Designing a minibinder against a Muldoonvirus valyl-tRNA synthetase modifier

The site on this Muldoonvirus valyl-tRNA synthetase modifier sets hydrophobic side chains among acidic and basic ones on a largely helical surface. A binder must cover the nonpolar parts while accommodating the charges beside them. Here, a 79-residue minibinder approaches it with two helices joined by an acidic loop. All structures and outcomes below are computed, and none comes from a binding measurement.

Target sequence: MVKIVLGTILGLSLAMPATAKIYDPVMEENLKIARMFCVENSDCVNLLALELDDAYRKGKRLQGSDRPWNLNVNRQTKELTTLCDTAPNKQVCNVYRMKLLERFIEGLDGL

Starting binder: NEEEEIMRIIIRIYIFLMKIYRRYYDIYEDYEEDDDDDDEDYYEDDDDDDDDDIKILKILKRILRKMRRILIKWIFSDQ

Here is the predicted structure of the unmutated complex.
């Protein structure tokens, strides 16, 4: 009986943090994407998630502007062109670069 | 490993500076979009209108861009 009670209490405590994710879906998606590129390195995840969040917020700020959608996307694509120039693994870096562009477009589209 | 810990400290400093930059981004966003082209600066008359806060923000963006290049090299240095 004592073993079962202790396991139940620990299980309930672990479940409580999981419900906290629901109130910030934008950052949860950024973290989800960042984890695809970082293995067991929370500083890496936090860095890449911040970059993704910045991309999303930049797109969202431009949502109300008078600039054409195509101009906004082309400018952001140009800004990201040199991101991976110094990366030894350019293939993985370019996947991340495309995730940054997609995140910007999601913000621009209001998603 | 000592090299890995140094890079984690650099990442934390970068995150801190990015958060400062983001707080002021909405105030000065127009000039930021023009700074990403190293060939195409503001014309001379626009430079004359920059106050000290805008100049500091431009310098911070350049520092962040340089740090980003170093961090990208390290993060994507897959073995």
């Amino acid at each position: 009986m004592v073993k079962i009670v202790l396991g139940t209490i620990l299980g309930l405590s672990l479940a409580m943090p999981a419900t906290a994710k629901i109130y910030d879906p934008v950052m949860e998606e950024n973290l989800k994407i960042a984890r695809m590129f970082c293995v067991e390195n929370s500083d890496c995840v936090n860095l890449l998630a911040l970059e993704l969040d910045d991309a999303y917020r930049k797109g969202k700020r431009l949502q109300g502007s008078d600039r054409p959608w195509n101009l906004n996307v082309n400018r952001q694509t140009k800004e990201l062109t040199t991101l991976c120039d110094t990366a030894p693994n350019k293939q993985v870096c370019n996947v991340y670069r495309m995730k940054l562009l997609e995140r910007f477009i999601e913000g621009l589209d209001g998603l | 490993n000592e090299e890995e810990e140094i890079m984690r400290i650099i990442i934390r400093i970068y995150i801190f500076l990015m958060k400062i930059y983001r707080r002021y981004y909405d105030i000065y966003e127009d000039y930021e979009e023009d700074d990403d082209d190293d060939d195409e600066d503001y014309y001379e008359d626009d430079d004359d209108d920059d106050d000290d806060d805008i100049k500091i923000l431009k310098i911070l963006k350049r520092i962040l861009r340089k740090m980003r290049r170093i961090l990208i090299k390290w993060i994507f240095s897959d073995q």

Residues belong to the binder unless assigned to the target. Each mutant is made from, and compared with, the best design so far, initially the starting binder.

1. Problem: Rate Y14L/Y25D as a modification to predicted binding. Solution: Very harmful, most likely, and no reliable complex emerges. On helix 1, Y14 lies against target L47 and E51 and hydrogen-bonds to E51, while Y25 rests on target R61. Leucine cannot make that hydrogen bond, and aspartate offers far less surface than a ring. Either loss could be responsible.

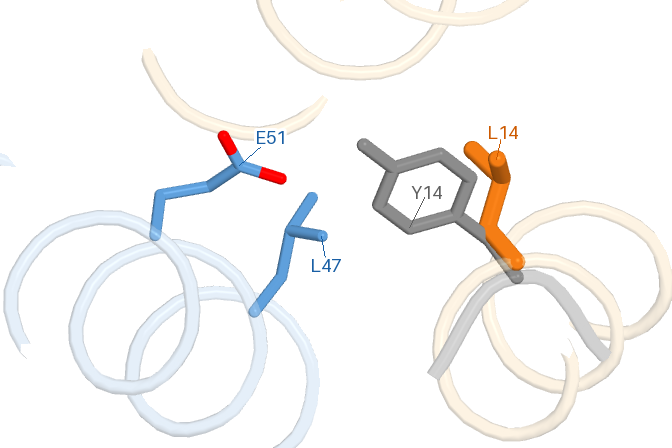
Y14L overlaid on the earlier pose near target L47 and E51, with the old side chain gray, the new one orange and target residues blue. In every panel, a dashed line is a polar contact in that particular model; the text goes by what most predictions agree on, which may be fewer bonds.

2. Problem: Describe how Y25E/F76V binds compared with the best design so far. Solution: It is predicted to bind far more weakly, with no dependable pose. F76, ending helix 2, nestles among target F37, V92, C93 and Y96. Valine is probably too small to fill this hydrophobic pocket, although the simultaneous loss of the Y25 ring from target R61 prevents a firm attribution.

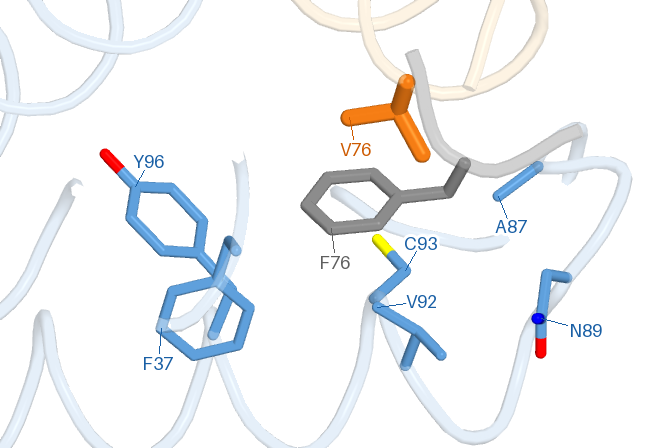
F76V with target F37, N89, V92, C93 and Y96.

3. Problem: Were the binder to carry E33L/D36E, how would it fare? Solution: Likely on par with the best design so far. In the loop, E33 only grazes target L62, and L33 finds no lasting partner. Position 36 stays unengaged with either acid, so there seems little to gain or lose.

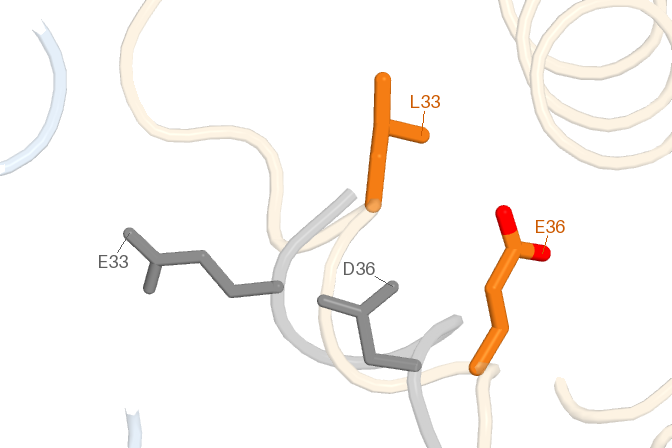
E33L/D36E, with the old binder overlaid on the new pose and no target residue near enough to draw.

4. Problem: Does predicted binding survive D34N/R68S intact? Solution: No, it weakens. Neutralizing loop residue D34 removes its salt bridge to target R75. On helix 2, S68 replaces arginine's salt bridge to target E51 with a hydrogen bond and no longer reaches target L83. The binder shifts, gaining polar contacts elsewhere but parting I15 from target L47 and I72 from target L83. Lost nonpolar packing plausibly outweighs the gains.

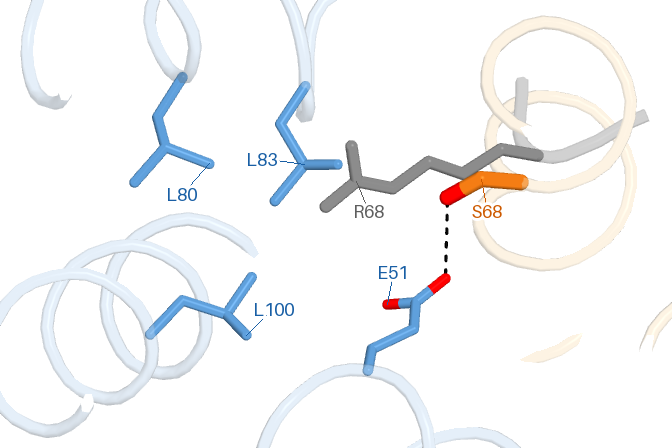
R68S with target E51, L80, L83 and L100.

5. Problem: Can R8F/E29Q be regarded as beneficial for engaging the target? Solution: No, it is predicted to be detrimental. Early in helix 1, F8 leans on target N41, whereas arginine lay against target D43. In the loop, Q29 still touches target R61 but cannot form glutamate's salt bridge. The cost could come from a bulky ring in polar surroundings, the missing charge pair, or both.

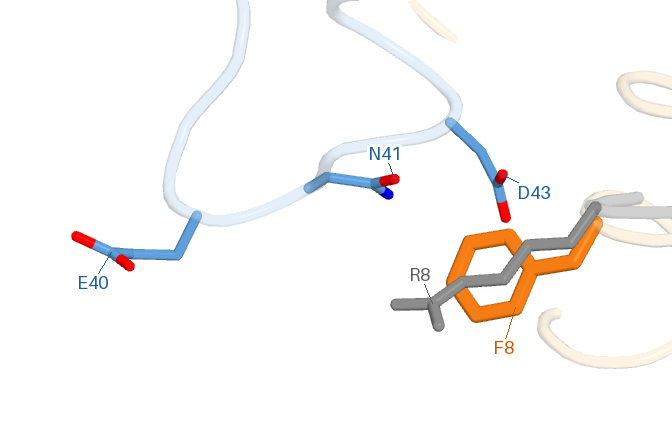
R8F with target E40, N41 and D43.

6. Problem: Rate D34E/D36R for its effect on binding. Solution: Neutral, most likely. The longer acid at 34 switches its salt bridge from target R75 to K58, and the previously unengaged position 36 now brushes target R75 and E79. K73 loses contact with target T86. The loop appears able to exchange one basic partner for another.

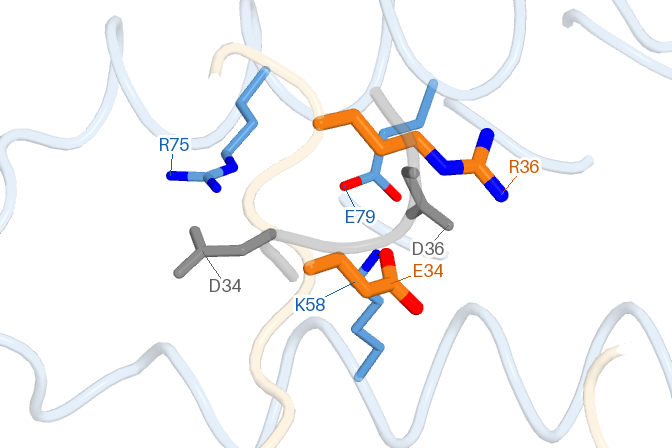
D34E/D36R with target K58, R75 and E79.

7. Problem: Describe how R8L/D37E binds relative to the best design so far. Solution: It is expected to bind about as well. L8 sits against target D43 as arginine did, suggesting that this contact needs no positive charge. Loop position 37 has no persistent partner before or after.

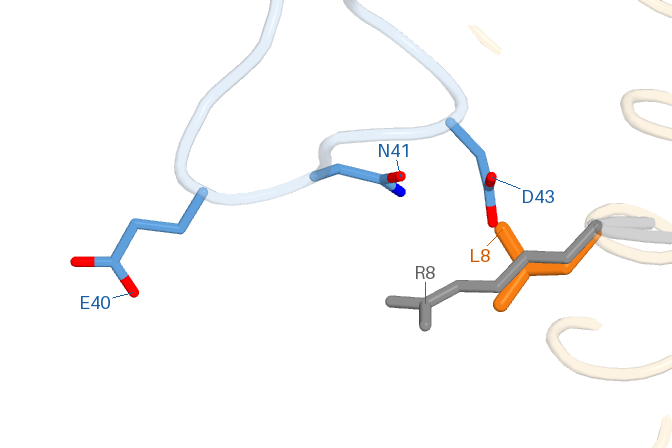
R8L with target E40, N41 and D43.

8. Problem: How would a binder carrying R8N/K73A fare against the target? Solution: Likely better, and it becomes the best design so far. N8 keeps the contact with target D43 and adds a hydrogen bond to target N41, a suitable pairing of amides. On helix 2, A73 still touches target T86 without lysine's long, flexible chain. Either replacement may supply the gain, which comes despite R69 losing its backbone hydrogen bond with target T86.

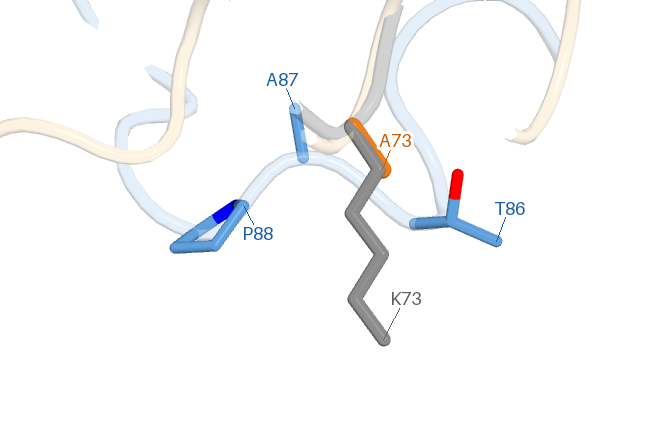
K73A near target T86, A87 and P88, with the old binder overlaid on the new pose.

9. Problem: Does binding survive L17I/E32V intact? Solution: Yes, it is predicted to hold steady. Neither position 17 on helix 1 nor position 32 in the loop keeps a regular hold on the target, before or after. The backbone hydrogen bond between R69 and target T86 returns without evident benefit.

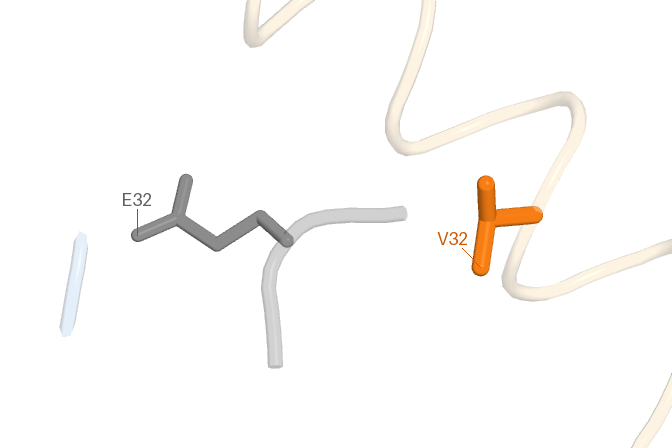
E32V, with the old binder overlaid on the new pose and no target residue within drawing range.

10. Problem: Can R22M/R68L be regarded as beneficial? Solution: Yes, the prediction improves, and this mutant is carried forward as the best design so far. On helix 1, R22 pairs with target D53 but also crowds the like-charged target R57. Methionine gives up both charge interactions and lies along target L50, D54 and R57. L68 surrenders the salt bridge to target E51 but contacts both E51 and L83, the leucine that serine failed to reach. Elsewhere, K19 meets target L50, and Y25 and Y28 gain backbone hydrogen bonds with target R61. Better nonpolar coverage and less repulsion are plausible causes, though neither replacement is tested alone.

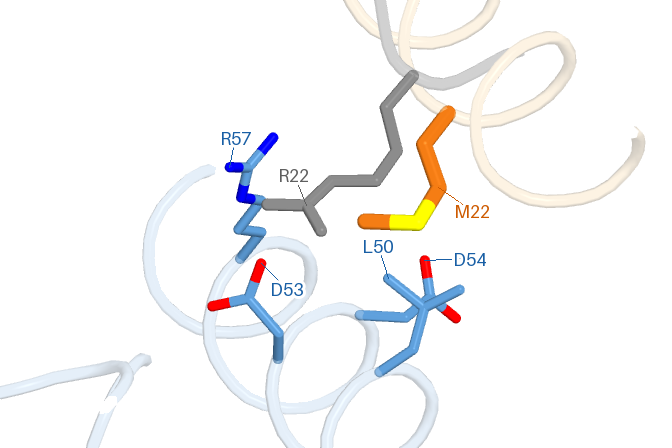
R22M with target L50, D53, D54 and R57.

11. Problem: Rate R12Q/F76L as a change to binding. Solution: Severely harmful, most likely, with no trustworthy placement of the binder. Glutamine cannot maintain the salt bridge from R12 on helix 1 to target D43. Leucine remains hydrophobic but lacks the broad ring that F76 sets against target F37 and Y96. Either change could undermine the interface.

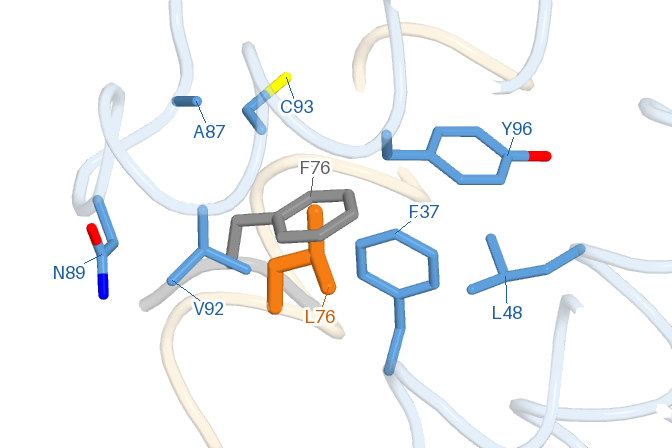
F76L with target F37, L48, V92, C93 and Y96.

12. Problem: Describe how Y25N/R69K binds compared with the best design so far. Solution: Predicted binding is about the same. N25 lets go of target R61, as does Y28, and E32 loses a salt bridge to target R67. On helix 2, K69 keeps a hydrogen bond to target T82 but drops the backbone bond with T86. These contacts seem dispensable here, which points tentatively to Y14L and F76V as the culprits in the first two mutants, though those put acids at 25.

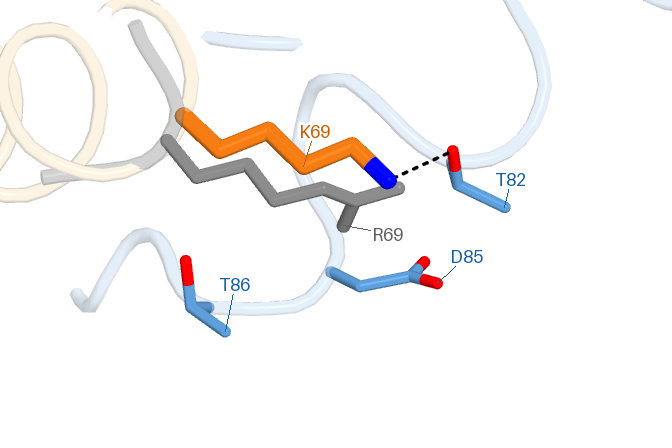
R69K with target T82, D85 and T86.

13. Problem: Were the binder to carry D26E/R69K, how would it do? Solution: Likely on par with the best design so far. On helix 1, the longer E26 preserves the salt bridge to target R57, and K69 again holds target T82. The backbone hydrogen bonds with target R61 and T86 disappear, as does the pairing of E32 with target R75, at no apparent cost.

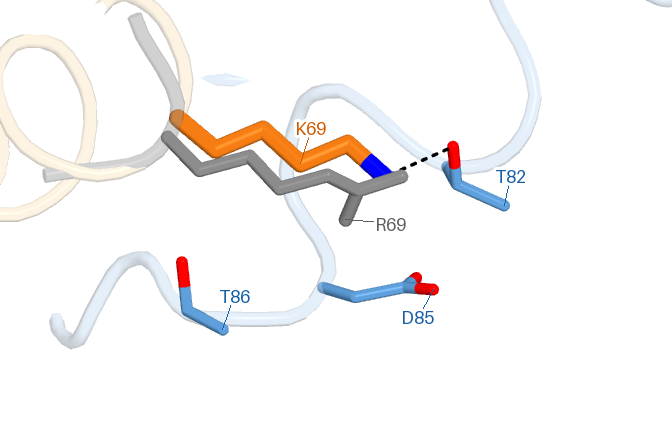
R69K beside target T82, D85 and T86.

14. Problem: Does binding come through N8S/R12K intact? Solution: Yes, intact, according to the prediction. S8 hydrogen-bonds to target D43 instead of N41, and K12 retains the salt bridge to D43. I75 also gains contact with target L47. The conserved chemistry, small and polar at 8 and positive at 12, probably explains the tolerance.

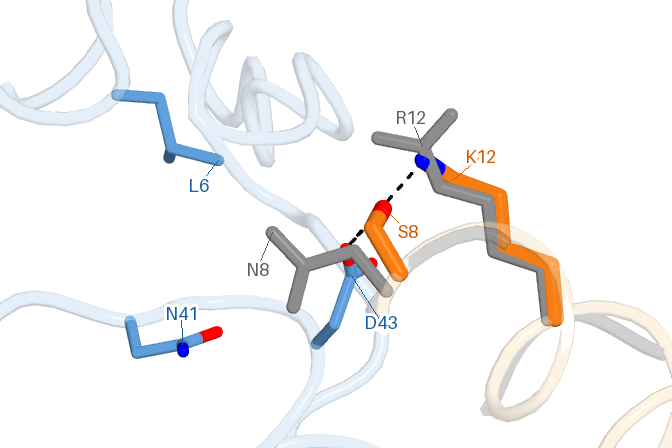
N8S/R12K with target L6, N41 and D43.

15. Problem: Can I11E/M18N be regarded as helpful for engagement? Solution: No, it is predicted to be highly detrimental, and no credible pose remains. On helix 1, I11 covers target D43 and L47, and M18 covers target L50 and D54. Glutamate would press a negative charge against an acid and a leucine, while asparagine would offer target L50 a shorter, polar partner. Both are plausible liabilities.

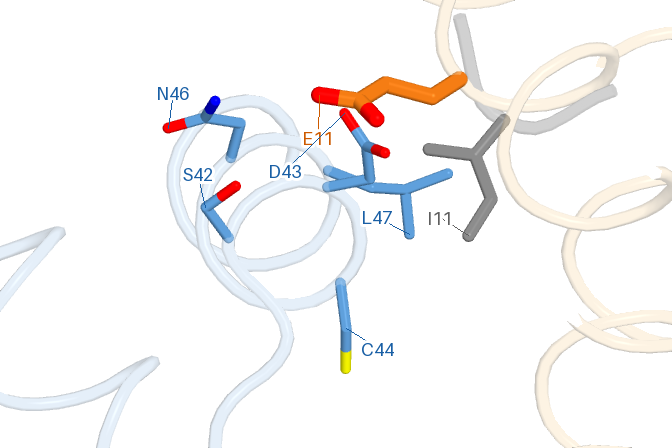
I11E overlaid on the earlier pose near target D43, C44, N46 and L47.

16. Problem: Rate R12L/F76M for its influence on binding. Solution: Very harmful, most likely, again without a well-defined complex. Leucine cannot pair with the charge of target D43, and flexible methionine may fill the F76 pocket less well than a flat ring. Every loss of charge at 12 coincides with a replacement of F76, so their contributions remain entangled.

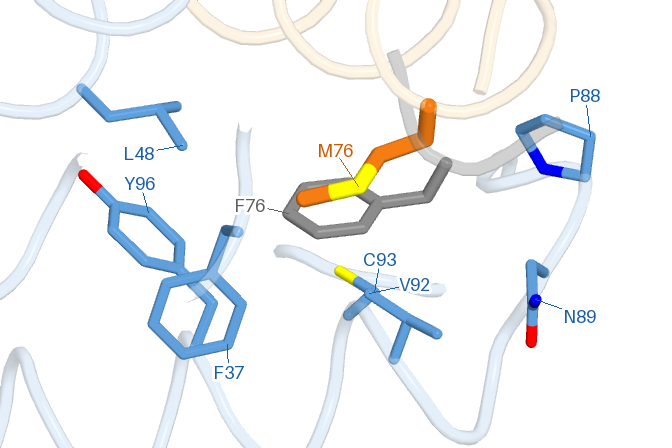
F76M with target F37, L48, V92, C93 and Y96.

17. Problem: Describe how I11T/F16A binds relative to the best design so far. Solution: It is modelled to bind about equally well. Threonine, branched like isoleucine and uncharged, maintains contact with target D43 and L47. Position 16 on helix 1 has no sustained target contact with or without its ring. Position 11 therefore seems to accept modest polarity.

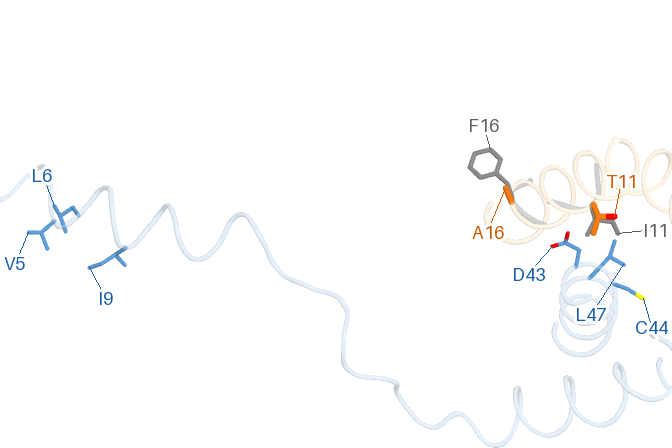
I11T/F16A with target V5, L6, I9, D43, C44 and L47.

The best design overall is mutant 10, which carries R8N/R22M/R68L/K73A. It is predicted to bind far better than the starting binder, with a confidently modelled interface.

Final binder: NEEEEIMNIIIRIYIFLMKIYMRYYDIYEDYEEDDDDDDEDYYEDDDDDDDDDIKILKILKRILRKMLRILIAWIFSDQ

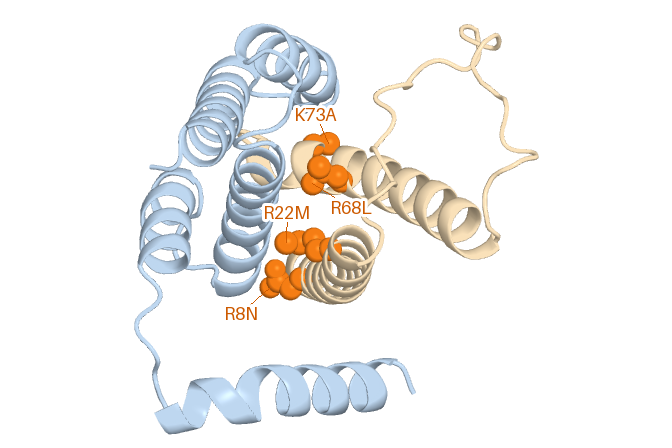
The final complex, with the target pale blue, the binder pale orange and side chains that differ from the start as orange spheres.

The predictions favor a nonpolar core with compatible polar groups around it. I11, Y14, I15, M18 and M22 cover target L47 and L50, while L68, L71, I72 and I75 cover target C44, L47, L48 and L83. F76 fills the pocket formed by target F37, V92, C93 and Y96, and every mutant lacking its ring fares far worse. Also favored are tyrosine at 14 for target E51, arginine or lysine at 12 for target D43, asparagine or serine at 8, and alanine at 73.

Because replacements come in pairs, the cautions are provisional. The predictions argue against an acid at 11, short polar side chains at 18 or 68, a bulky ring at 8, and losing the charge at 12 or 29 or the ring at 14 or 76. Positions 16 and 17 and much of the loop appear permissive, and salt bridges at 22 and 68 can be traded for nonpolar contact.